# Antibody Fv variants against an OmpA/MotB domain protein

The target is an OmpA/MotB domain-containing protein from Thermodesulfobacteriota.

Target sequence: MKQALEDSKAASIEREGNLITILLKGDFMFDTNSFIVKPGLYNEIDRISRVLVEYPQTNIIVEGHTDSVGSETYNISLSEKRAIAVQNILTQKNVSPSRISINGLGESQPRATNSTPEGRQQNRRVEVKVSPVGSDPI

Starting Fv, numbered sequentially along each chain: VH: EVQLVQSGAEVKKPGASVKVSCKASGYTFTDDYIHWVRQAPGQGLEWMGRILPLFNWINYAQKFQGRVTMTRDTSISTAYMELSRLRSDDTAVYYCAREDLDYWGQGTLVTVSS VL: QSVLTQPPSVSEAPRQRVTISCSGSSSNIGSRGVHWYQQLPGKAPKLLIYYNDKRPAGVSDRFSGSKSGTSASLAISGLQSEDEADYYCAAFDISLQEWVFGGGTKLTVL

Here is the predicted structure of the unmutated complex.
């Protein structure tokens, strides 16, 4: 999986035990206030999808995240729709829908400070969390 | 102001189908989910599913999978819910509601009796 | 049975405070927020509280919500006869990928 994403500016991989987290950078995937995936990023999602198809004994959680700009309720809605947009591309690329759960977390789980533009950029993301079947995904 | 206006009450026989409409106004219809929720007489609320009109993204509650169909017509800002193979225990008020279940239609009574 | 558990009824005197509980699990209340609805007889549900403790515009500050772990509470202070209604909690369940409701609580103002 890491080799499939080595050249990507739009995605990165983190590993913690049995949990693999694929971070999809929001600014590469979506315009402001949009949940429409930009066409130029389908290659990265296609690479992710091929690996996920090869490892069918995994659970997948797609989490949407925002920065703190805007209302909490708007950000939960936007983050959920962004997560669903990624899920739908994964299923179009043959990842079984039964493996995928969605959560829109809005601004509630920042990775960086919301006080700077750079921190807010890191918070605007979709996380694809992959774990073995039968493990706790959190 | 957000308004969801539903079609009128219906009486159906067992085995038939019913299609309830929900016309939306006061917001951007395509960008928000429309949910369908029902309530049998004297009973609680039961979520049936949702549709996002922009992309026709649909989720059905497992209980209704195979009997419910949700559609929309974006040109008239209207969502539809069709329930097939009706049984007497499908007698209920059927509501549409906007995303996050914040605004609700007035409800449509569907009575299934022989 | 309801995925979210509410008492079937509560009652209290006018001007007093009542609480209505809603018990869920880590996959619903514990992961996403809870919403509260008031349903007057013959009417559609009306949103009172969203995402645990937030009030929409036009809802009295006599209504308040809270959440602790997998449980939530709706509090109504200064009870009035107009508050007699059925009250429902709702949440999205990430395991089921469905919205779930409590069974409802009938409030009587004595």
């Amino acid at each position: 999986m890491k080799q499939a994403l080595e050249d990507s500016k739009a995605a990165s991989i983190e590993r913690e035990g049995n949990l693999i987290t694929i971070l999809l950078k929001g600014d590469f995937m979506f315009d402001t206030n949009s949940f429409i995936v930009k066409p130029g990023l389908y290659n990265e999602i296609d690479r992710i999808s091929r690996v996920l198809v090869e490892y069918p004994q995994t659970n997948i959680i797609v989490e949407g995240h925002t920065d703190s700009v805007g209302s909490e309720t708007y950000n939960i809605s936007l983050s959920e729709k962004r997560a669903i947009a990624v899920q739908n591309i994964l299923t179009q690329k043959n990842v079984s829908p039964s493996r995928i759960s969605i959560n829109g977390l809005g601004e509630s789980q920042p990775r960086a400070t919301n006080s700077t533009p750079e921190g807010r950029q890191q918070n605007r993301r979709v996380e694809v969390k992959v774990s073995p079947v039968g493990s706790d995904p959190i | 102001e957000v308004q969801l206006v539903q079609s009128g009450a219906e009486v159906k026989k067992p085995g038939a189908s019913v299609k309830v409409s929900c016309k939306a106004s006061g917001y951007t219809f395509t960008d928000d989910y429309i949910h369908w929720v029902r309530q049998a007489p004297g009973q609680g609320l039961e979520w049936m599913g949702r549709i996002l009109p922009l992309f026709n993204w649909i989720n059905y509650a497992q209980k209704f999978q195979g009997r419910v169909t949700m559609t929309r017509d974006t040109s008239i800002s209207t969502a539809y819910m069709e329930l097939s193979r009706l049984r007497s225990d499908d007698t209920a008020v059927y509501y549409c509601a906007r995303e996050d279940l914040d605004y609700w239609g007035q409800g449509t009574l569907v009575t299934v009796s022989s | 049975q309801s995925v979210l558990t509410q008492p079937p009824s509560v009652s209290e005197a006018p001007r007093q405070r009542v609480t209505i509980s809603c018990s869920g699990s880590s996959s619903n209340i514990g992961s996403r927020g809870v919403h509260w609805y008031q349903q007057l007889p013959g009417k559609a549900p009306k949103l009172l509280i969203y995402y645990n403790d937030k009030r929409p515009a036009g809802v009295s500050d006599r209504f308040s919500g809270s959440k602790s772990g997998t449980s939530a509470s709706l509090a109504i202070s200064g009870l009035q006869s107009e508050d007699e209604a059925d009250y429902y909690c709702a949440a999205f369940d990430i395991s089921l990928q469905e919205w779930v409701f409590g069974g409802g609580t009938k409030l009587t103002v004595l």

All structures and binding outcomes described here are computed predictions rather than experimental measurements.

## Step 1: heavy-chain L54Y

Heavy-chain Leu54, in CDR-H2, rests against Phe35 in a target loop. With tyrosine in its place, the design ranks far higher than the starting Fv and becomes the current lead.

Tyr54 covers both Phe35 and Ile36 of the target, and the pose shifts. Heavy-chain Asp31 now meets target Phe35, Tyr33 hydrogen-bonds to target Glu80, and Leu52 reaches target Lys81. Meanwhile, heavy-chain Phe55 leaves target Ile36, and Trp57 leaves target Phe35 and Ala85. A broad ring probably suits this hydrophobic loop better than leucine does, though the rearrangement may share the credit.

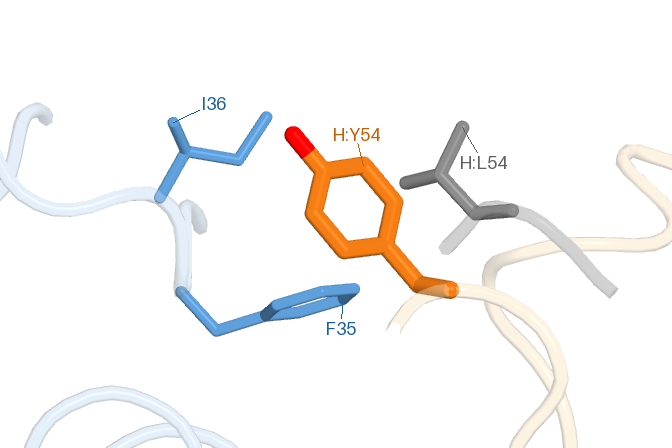
Heavy-chain L54Y beside target Phe35 and Ile36, with the old side chain in gray, the new one in orange and target residues in blue. Here and below, any dashes link polar atoms that lie close in one sampled model; the text goes by what most predictions agree on, which may be fewer bonds.

## Step 2: heavy-chain L52N

In the current lead, heavy-chain Leu52 of CDR-H2 lies against Lys81 and Ile84 on a target helix. Swapping it for asparagine gives a design that ranks far lower, and Leu52 stays.

No reliable pose emerges, so new contacts cannot be assigned. Asparagine is close to leucine in size but polar, and it is probably a poor partner for target Ile84 and the hydrocarbon stem of Lys81.

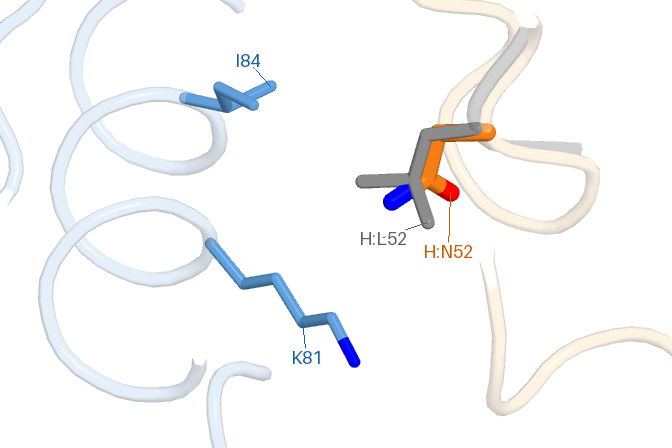
Heavy-chain L52N, overlaid on the earlier design's pose, with target Lys81 and Ile84.

## Step 3: heavy-chain Y54K and I58T

This step changes two CDR-H2 residues: heavy-chain Tyr54, which covers target Phe35 and Ile36, becomes lysine, and Ile58, which has no persistent target contact, becomes threonine. The pair ranks far below the current lead and is dropped.

The complex cannot be modelled with confidence. Replacing a ring with a flexible, charged side chain on a hydrophobic patch is a plausible cause, but an effect of Thr58 on the binder's own structure cannot be excluded.

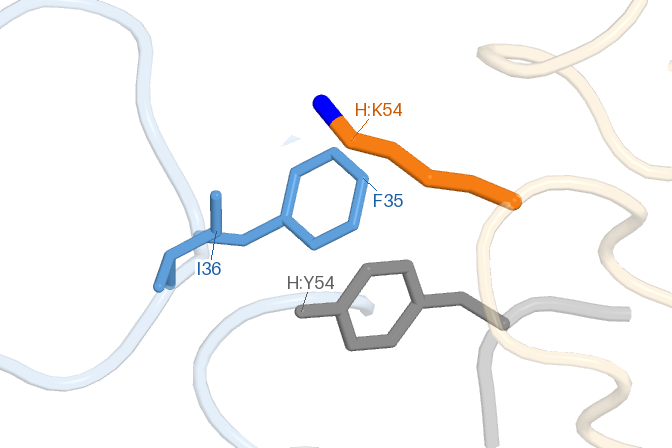
Heavy-chain Y54K with target Phe35 and Ile36.

## Step 4: heavy-chain D31M

Heavy-chain Asp31, in CDR-H1, touches target Phe35 and makes a backbone hydrogen bond with target Lys81. Methionine here ranks far lower, leaving the current lead unchanged.

The variant has no dependable predicted pose. The earlier contacts do not explain this, since methionine could in principle pack against a phenyl ring and preserve a backbone bond.

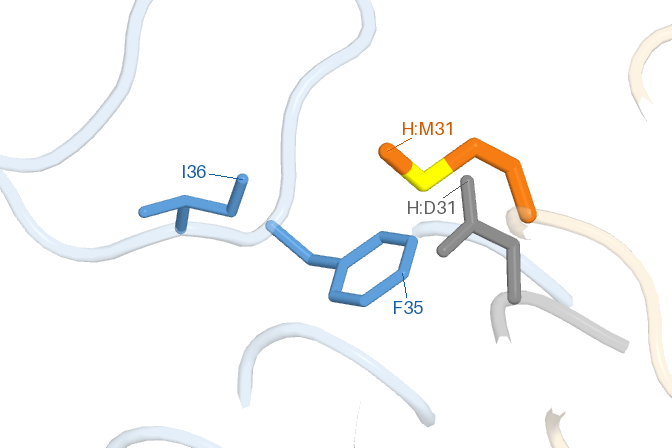
Heavy-chain D31M near target Phe35 and Ile36.

## Step 5: heavy-chain E99T and light-chain R32Q

Heavy-chain Glu99, in CDR-H3, hydrogen-bonds to target Ser77 and forms a salt bridge with target Lys81. Light-chain Arg32, in CDR-L1, lies against target Ile76. Changing them to threonine and glutamine, respectively, ranks the design far lower, and neither swap is kept.

Thr99 only grazes target Ser77, and Gln32 holds no lasting contact. Both replacements are shorter and uncharged, so lost reach or lost charge could be responsible. This step cannot divide the penalty between them.

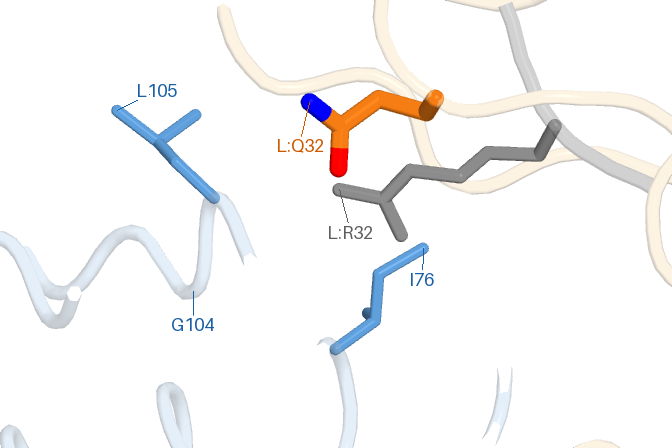
Light-chain R32Q with target Ile76, Gly104 and Leu105.

## Step 6: heavy-chain Y54M

Heavy-chain Tyr54, which spans target Phe35 and Ile36, is swapped for methionine alone. The result ranks far below the current lead, so tyrosine remains.

Met54 reaches only target Phe35, and the pose shifts in a way that largely undoes step 1. Heavy-chain Leu52 and Trp57 return to target Phe35, and Phe55 returns to target Ile36. Heavy-chain Asp31, Tyr33 and Leu52 lose their contacts with target Phe35, Glu80 and Lys81, respectively. Since neither leucine nor methionine matches tyrosine, the site appears to need the breadth of a ring as well as hydrophobicity.

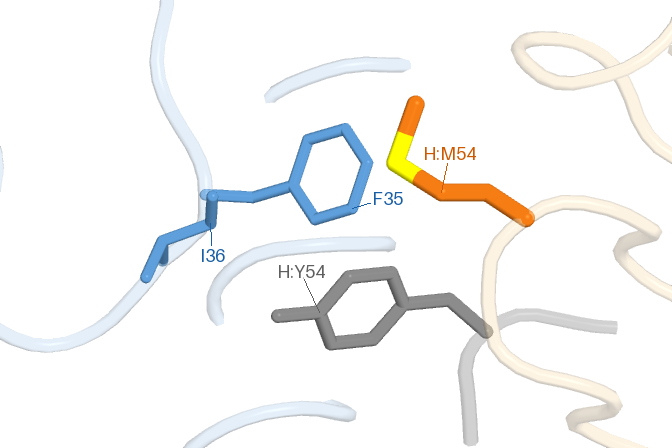
Heavy-chain Y54M with target Phe35 and Ile36.

## Step 7: light-chain Y51F

Light-chain Tyr51, in CDR-L2, sits against Thr73 on a target helix. Phenylalanine, which lacks only the hydroxyl, ranks higher, and this design becomes the current lead.

Phe51 packs against target Glu72 instead of Thr73. Removing the hydroxyl may let the ring settle along the glutamate's hydrocarbon portion, although this small change in contacts does not establish the reason.

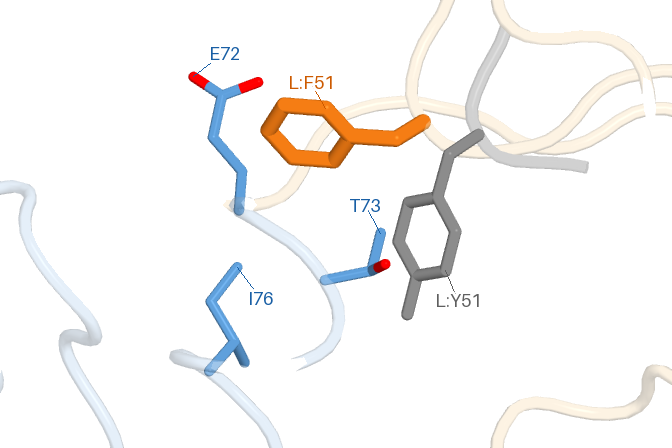
Light-chain Y51F with target Glu72, Thr73 and Ile76.

## Step 8: heavy-chain D31K and F55Y

Heavy-chain Asp31, which contacts target Phe35 and Lys81, becomes lysine. Heavy-chain Phe55 of CDR-H2, nestled among target Phe35, Ile84, Ala85 and Asn88, becomes tyrosine. Together the swaps rank far lower and are set aside.

Lys31 keeps the aspartate's contacts, but Tyr55 lies on target Phe35 and Ile36, away from the helix. Heavy-chain Tyr33 loses target Glu80 and Ile84, Leu52 trades target Lys81 for Phe35, and Trp57 picks up target Lys81 and Ala85. The added hydroxyl may fit poorly between loop and helix, or Lys31 may be repelled by target Lys81. Neither swap is tested alone.

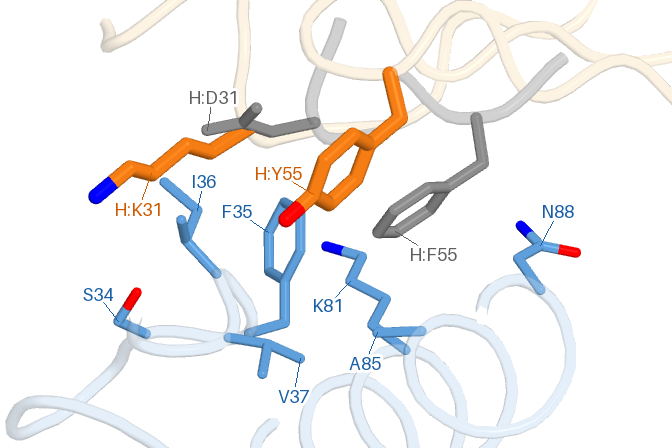
Heavy-chain F55Y and D31K among target residues including Phe35, Ile36, Lys81, Ala85 and Asn88.

## Step 9: heavy-chain L52K

Lysine replaces heavy-chain Leu52, which packs against target Lys81 and Ile84. This variant ranks far lower, and the current lead stands.

As with asparagine, no trustworthy pose is found. A positive charge next to target Lys81 could add repulsion, but the explanation that fits both swaps is that this position needs a nonpolar side chain.

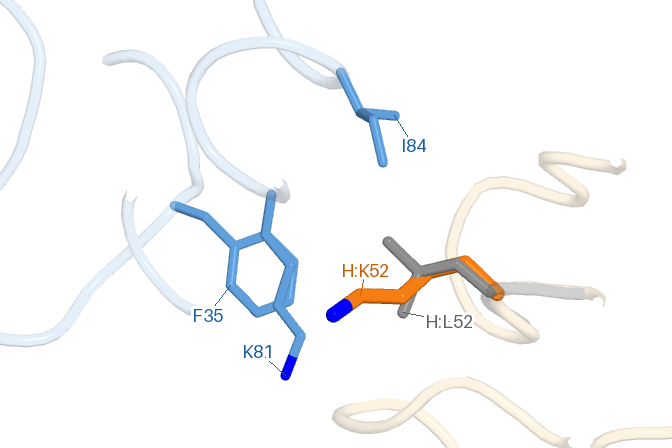
Heavy-chain L52K, superimposed on the earlier design's pose, with target Phe35, Lys81 and Ile84.

## Step 10: heavy-chain E99S

Heavy-chain Glu99, the partner of target Ser77 and Lys81, is shortened to serine. The ranking is essentially unchanged, and the current lead retains glutamate.

Ser99 makes no steady target contact, so the hydrogen bond and salt bridge appear to add little to predicted binding. Such polar interactions often barely repay the cost of displacing water. This casts suspicion on light-chain R32Q in step 5, although that step used threonine at heavy-chain position 99 and an earlier lead.

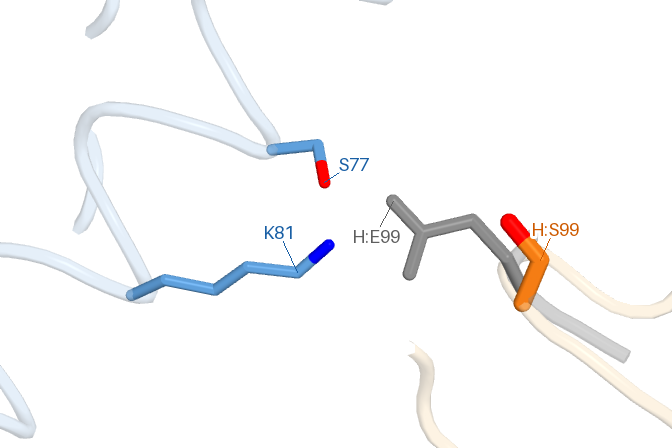
Heavy-chain E99S with target Ser77 and Lys81.

## Step 11: heavy-chain Y33F and light-chain I94T

Heavy-chain Tyr33, in CDR-H1, hydrogen-bonds to target Glu80 and rests on target Lys81 and Ile84. Light-chain Ile94, in CDR-L3, has no stable target contact in the current lead. With phenylalanine and threonine at these respective positions, the design ranks higher, and both swaps are carried forward.

Phe33 gives up the hydrogen bond but packs against target Glu80, Lys81 and Ile84, while Thr94 still makes no steady contact. A nonpolar ring may suit the hydrocarbon surface of these helix side chains. Because the swaps come together, the gain cannot be assigned to either.

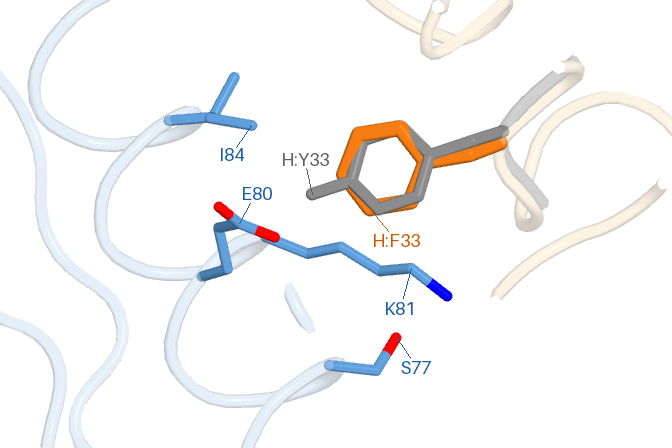
Heavy-chain Y33F with target Ser77, Glu80, Lys81 and Ile84.

## Step 12: heavy-chain D31S and D32G

Heavy-chain Asp31 contacts target Phe35 and Lys81, and its CDR-H1 neighbor Asp32 forms a salt bridge with the same lysine. Changing the first to serine and the second to glycine ranks lower, so both aspartates stay.

Ser31 preserves the packing and the backbone hydrogen bond, whereas Gly32 scarcely reaches target Lys81. Light-chain Tyr50 and Phe51 gain contacts with target Thr73 and Ile76, respectively. The decline could reflect the removal of both negative charges near the lysine, or a loop made more flexible by glycine.

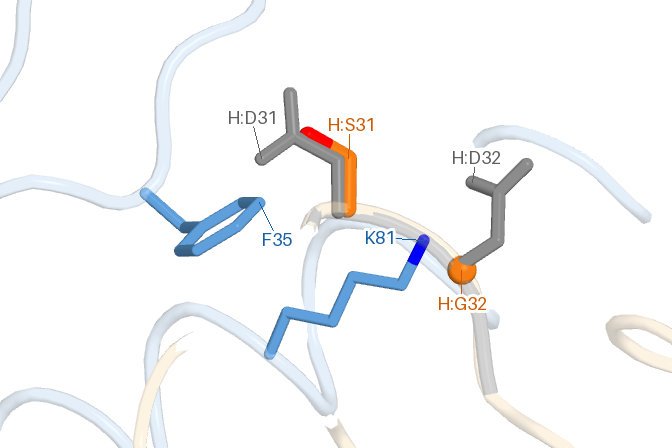
Heavy-chain D31S and D32G with target Phe35 and Lys81.

## Step 13: heavy-chain Y54F

Heavy-chain Tyr54, still on target Phe35 and Ile36, is swapped for phenylalanine. The two designs rank about level, and the current lead keeps tyrosine.

Phe54 covers the same target residues, and elsewhere light-chain Lys54 gains a salt bridge with target Glu72. Taken with the leucine and methionine results, this suggests that the aromatic ring matters and its hydroxyl is dispensable.

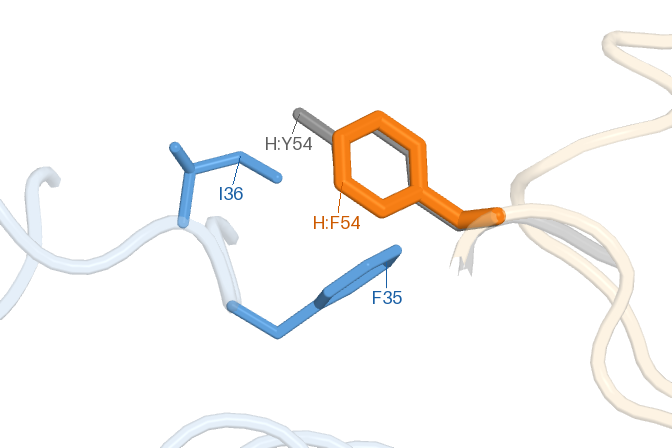
Heavy-chain Y54F with target Phe35 and Ile36.

## Step 14: heavy-chain D31L and light-chain Y50S

Leucine replaces heavy-chain Asp31, which contacts target Phe35 and Lys81. Serine replaces light-chain Tyr50, a framework residue that only brushes target Thr73. The combination ranks on a par with the current lead and is not adopted.

Leu31 keeps the packing and the backbone bond, Ser50 remains marginal, and light-chain Phe51 gains target Ile76. Unless the swaps offset each other, neither original side chain is essential. Leucine's apparent acceptance also means that lost charge alone is unlikely to explain the methionine result in step 4.

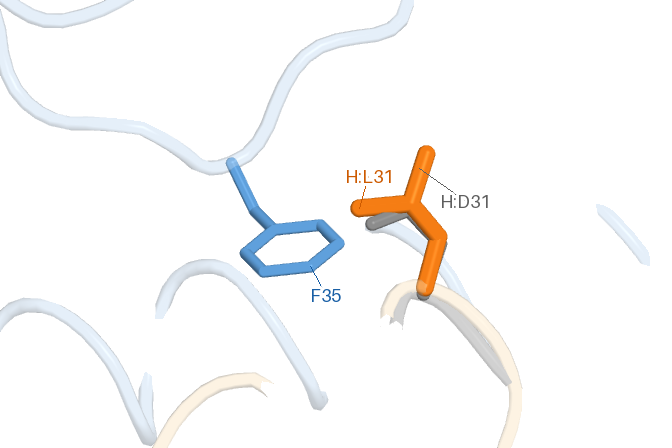
Heavy-chain D31L with target Phe35.

## Step 15: heavy-chain D32Y

Heavy-chain Asp32, salt-bridged to target Lys81, becomes tyrosine. The ranking hardly moves, and the current lead is retained.

Tyr32 makes only glancing contact with the lysine, so this salt bridge also seems dispensable on its own. The decline in step 12 may therefore owe more to glycine, to serine or to removing both aspartates at once.

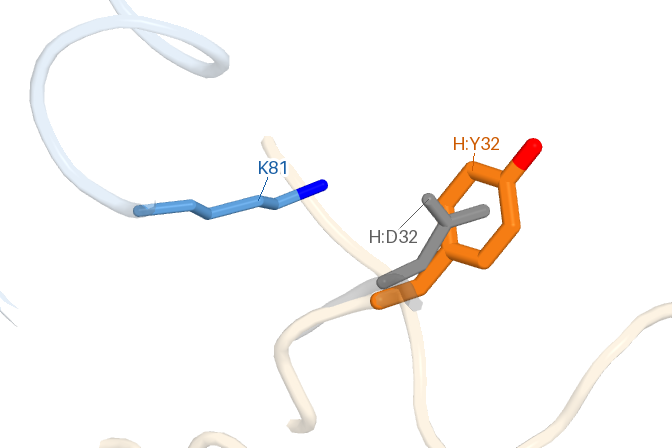
Heavy-chain D32Y with target Lys81.

## Step 16: heavy-chain W57F and light-chain F51Y

Heavy-chain Trp57, in CDR-H2, packs against target Ile84 and Ile102 and hydrogen-bonds to target Gln87. It becomes phenylalanine, while light-chain Phe51, resting on target Glu72, reverts to tyrosine. The pair ranks lower and is discarded.

Phe57 retains only target Ile84, consistent with a smaller ring that has no hydrogen-bond donor. Tyr51 packs against target Glu72 and Thr73 and hydrogen-bonds to Glu72, while light-chain Arg32 loses a hydrogen bond to the backbone of target Gly104. The reversion undoes the favorable swap of step 7, so the decline cannot be attributed specifically to losing tryptophan.

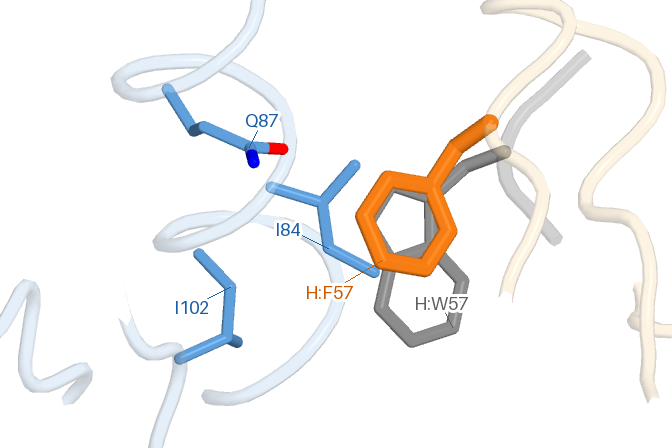
Heavy-chain W57F with target Ile84, Gln87 and Ile102.

## The final design

The best design overall is the lead from step 11, carrying heavy-chain Y33F and L54Y and light-chain Y51F and I94T. It ranks far higher than the starting Fv, and its interface is predicted with confidence.

Final sequences: VH: EVQLVQSGAEVKKPGASVKVSCKASGYTFTDDFIHWVRQAPGQGLEWMGRILPYFNWINYAQKFQGRVTMTRDTSISTAYMELSRLRSDDTAVYYCAREDLDYWGQGTLVTVSS VL: QSVLTQPPSVSEAPRQRVTISCSGSSSNIGSRGVHWYQQLPGKAPKLLIYFNDKRPAGVSDRFSGSKSGTSASLAISGLQSEDEADYYCAAFDTSLQEWVFGGGTKLTVL

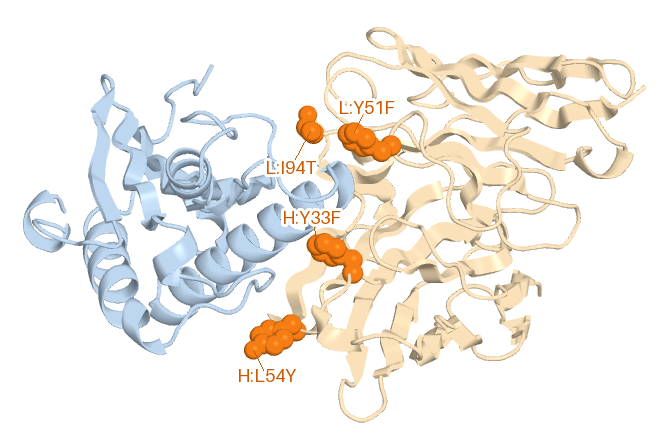
The final complex, with the target in pale blue, the binder in pale orange and side chains that differ from the start as orange spheres.

## What this target wants from a binder

The predictions favor aromatic and nonpolar coverage of the target's Phe35–Ile36 loop and the helix face around Lys81 and Ile84. The clearest preferences are tyrosine or phenylalanine at heavy-chain position 54 and nonpolar leucine at position 52. Heavy-chain Phe33, Phe55 and Trp57 complete this surface, although each is tested only alongside another swap. On the light chain, phenylalanine is preferred to tyrosine at position 51, beside target Glu72, and Arg32 is tentatively worth keeping near target Ile76 and Gly104.

The salt bridges from heavy-chain Asp32 and Glu99 to target Lys81 each appear replaceable. Heavy-chain Arg50 pairs with target Glu80 but is untested. The predictions disfavor polar or charged side chains at heavy-chain position 52, nonaromatic ones at 54, methionine at 31, and serine at 31 combined with glycine at 32.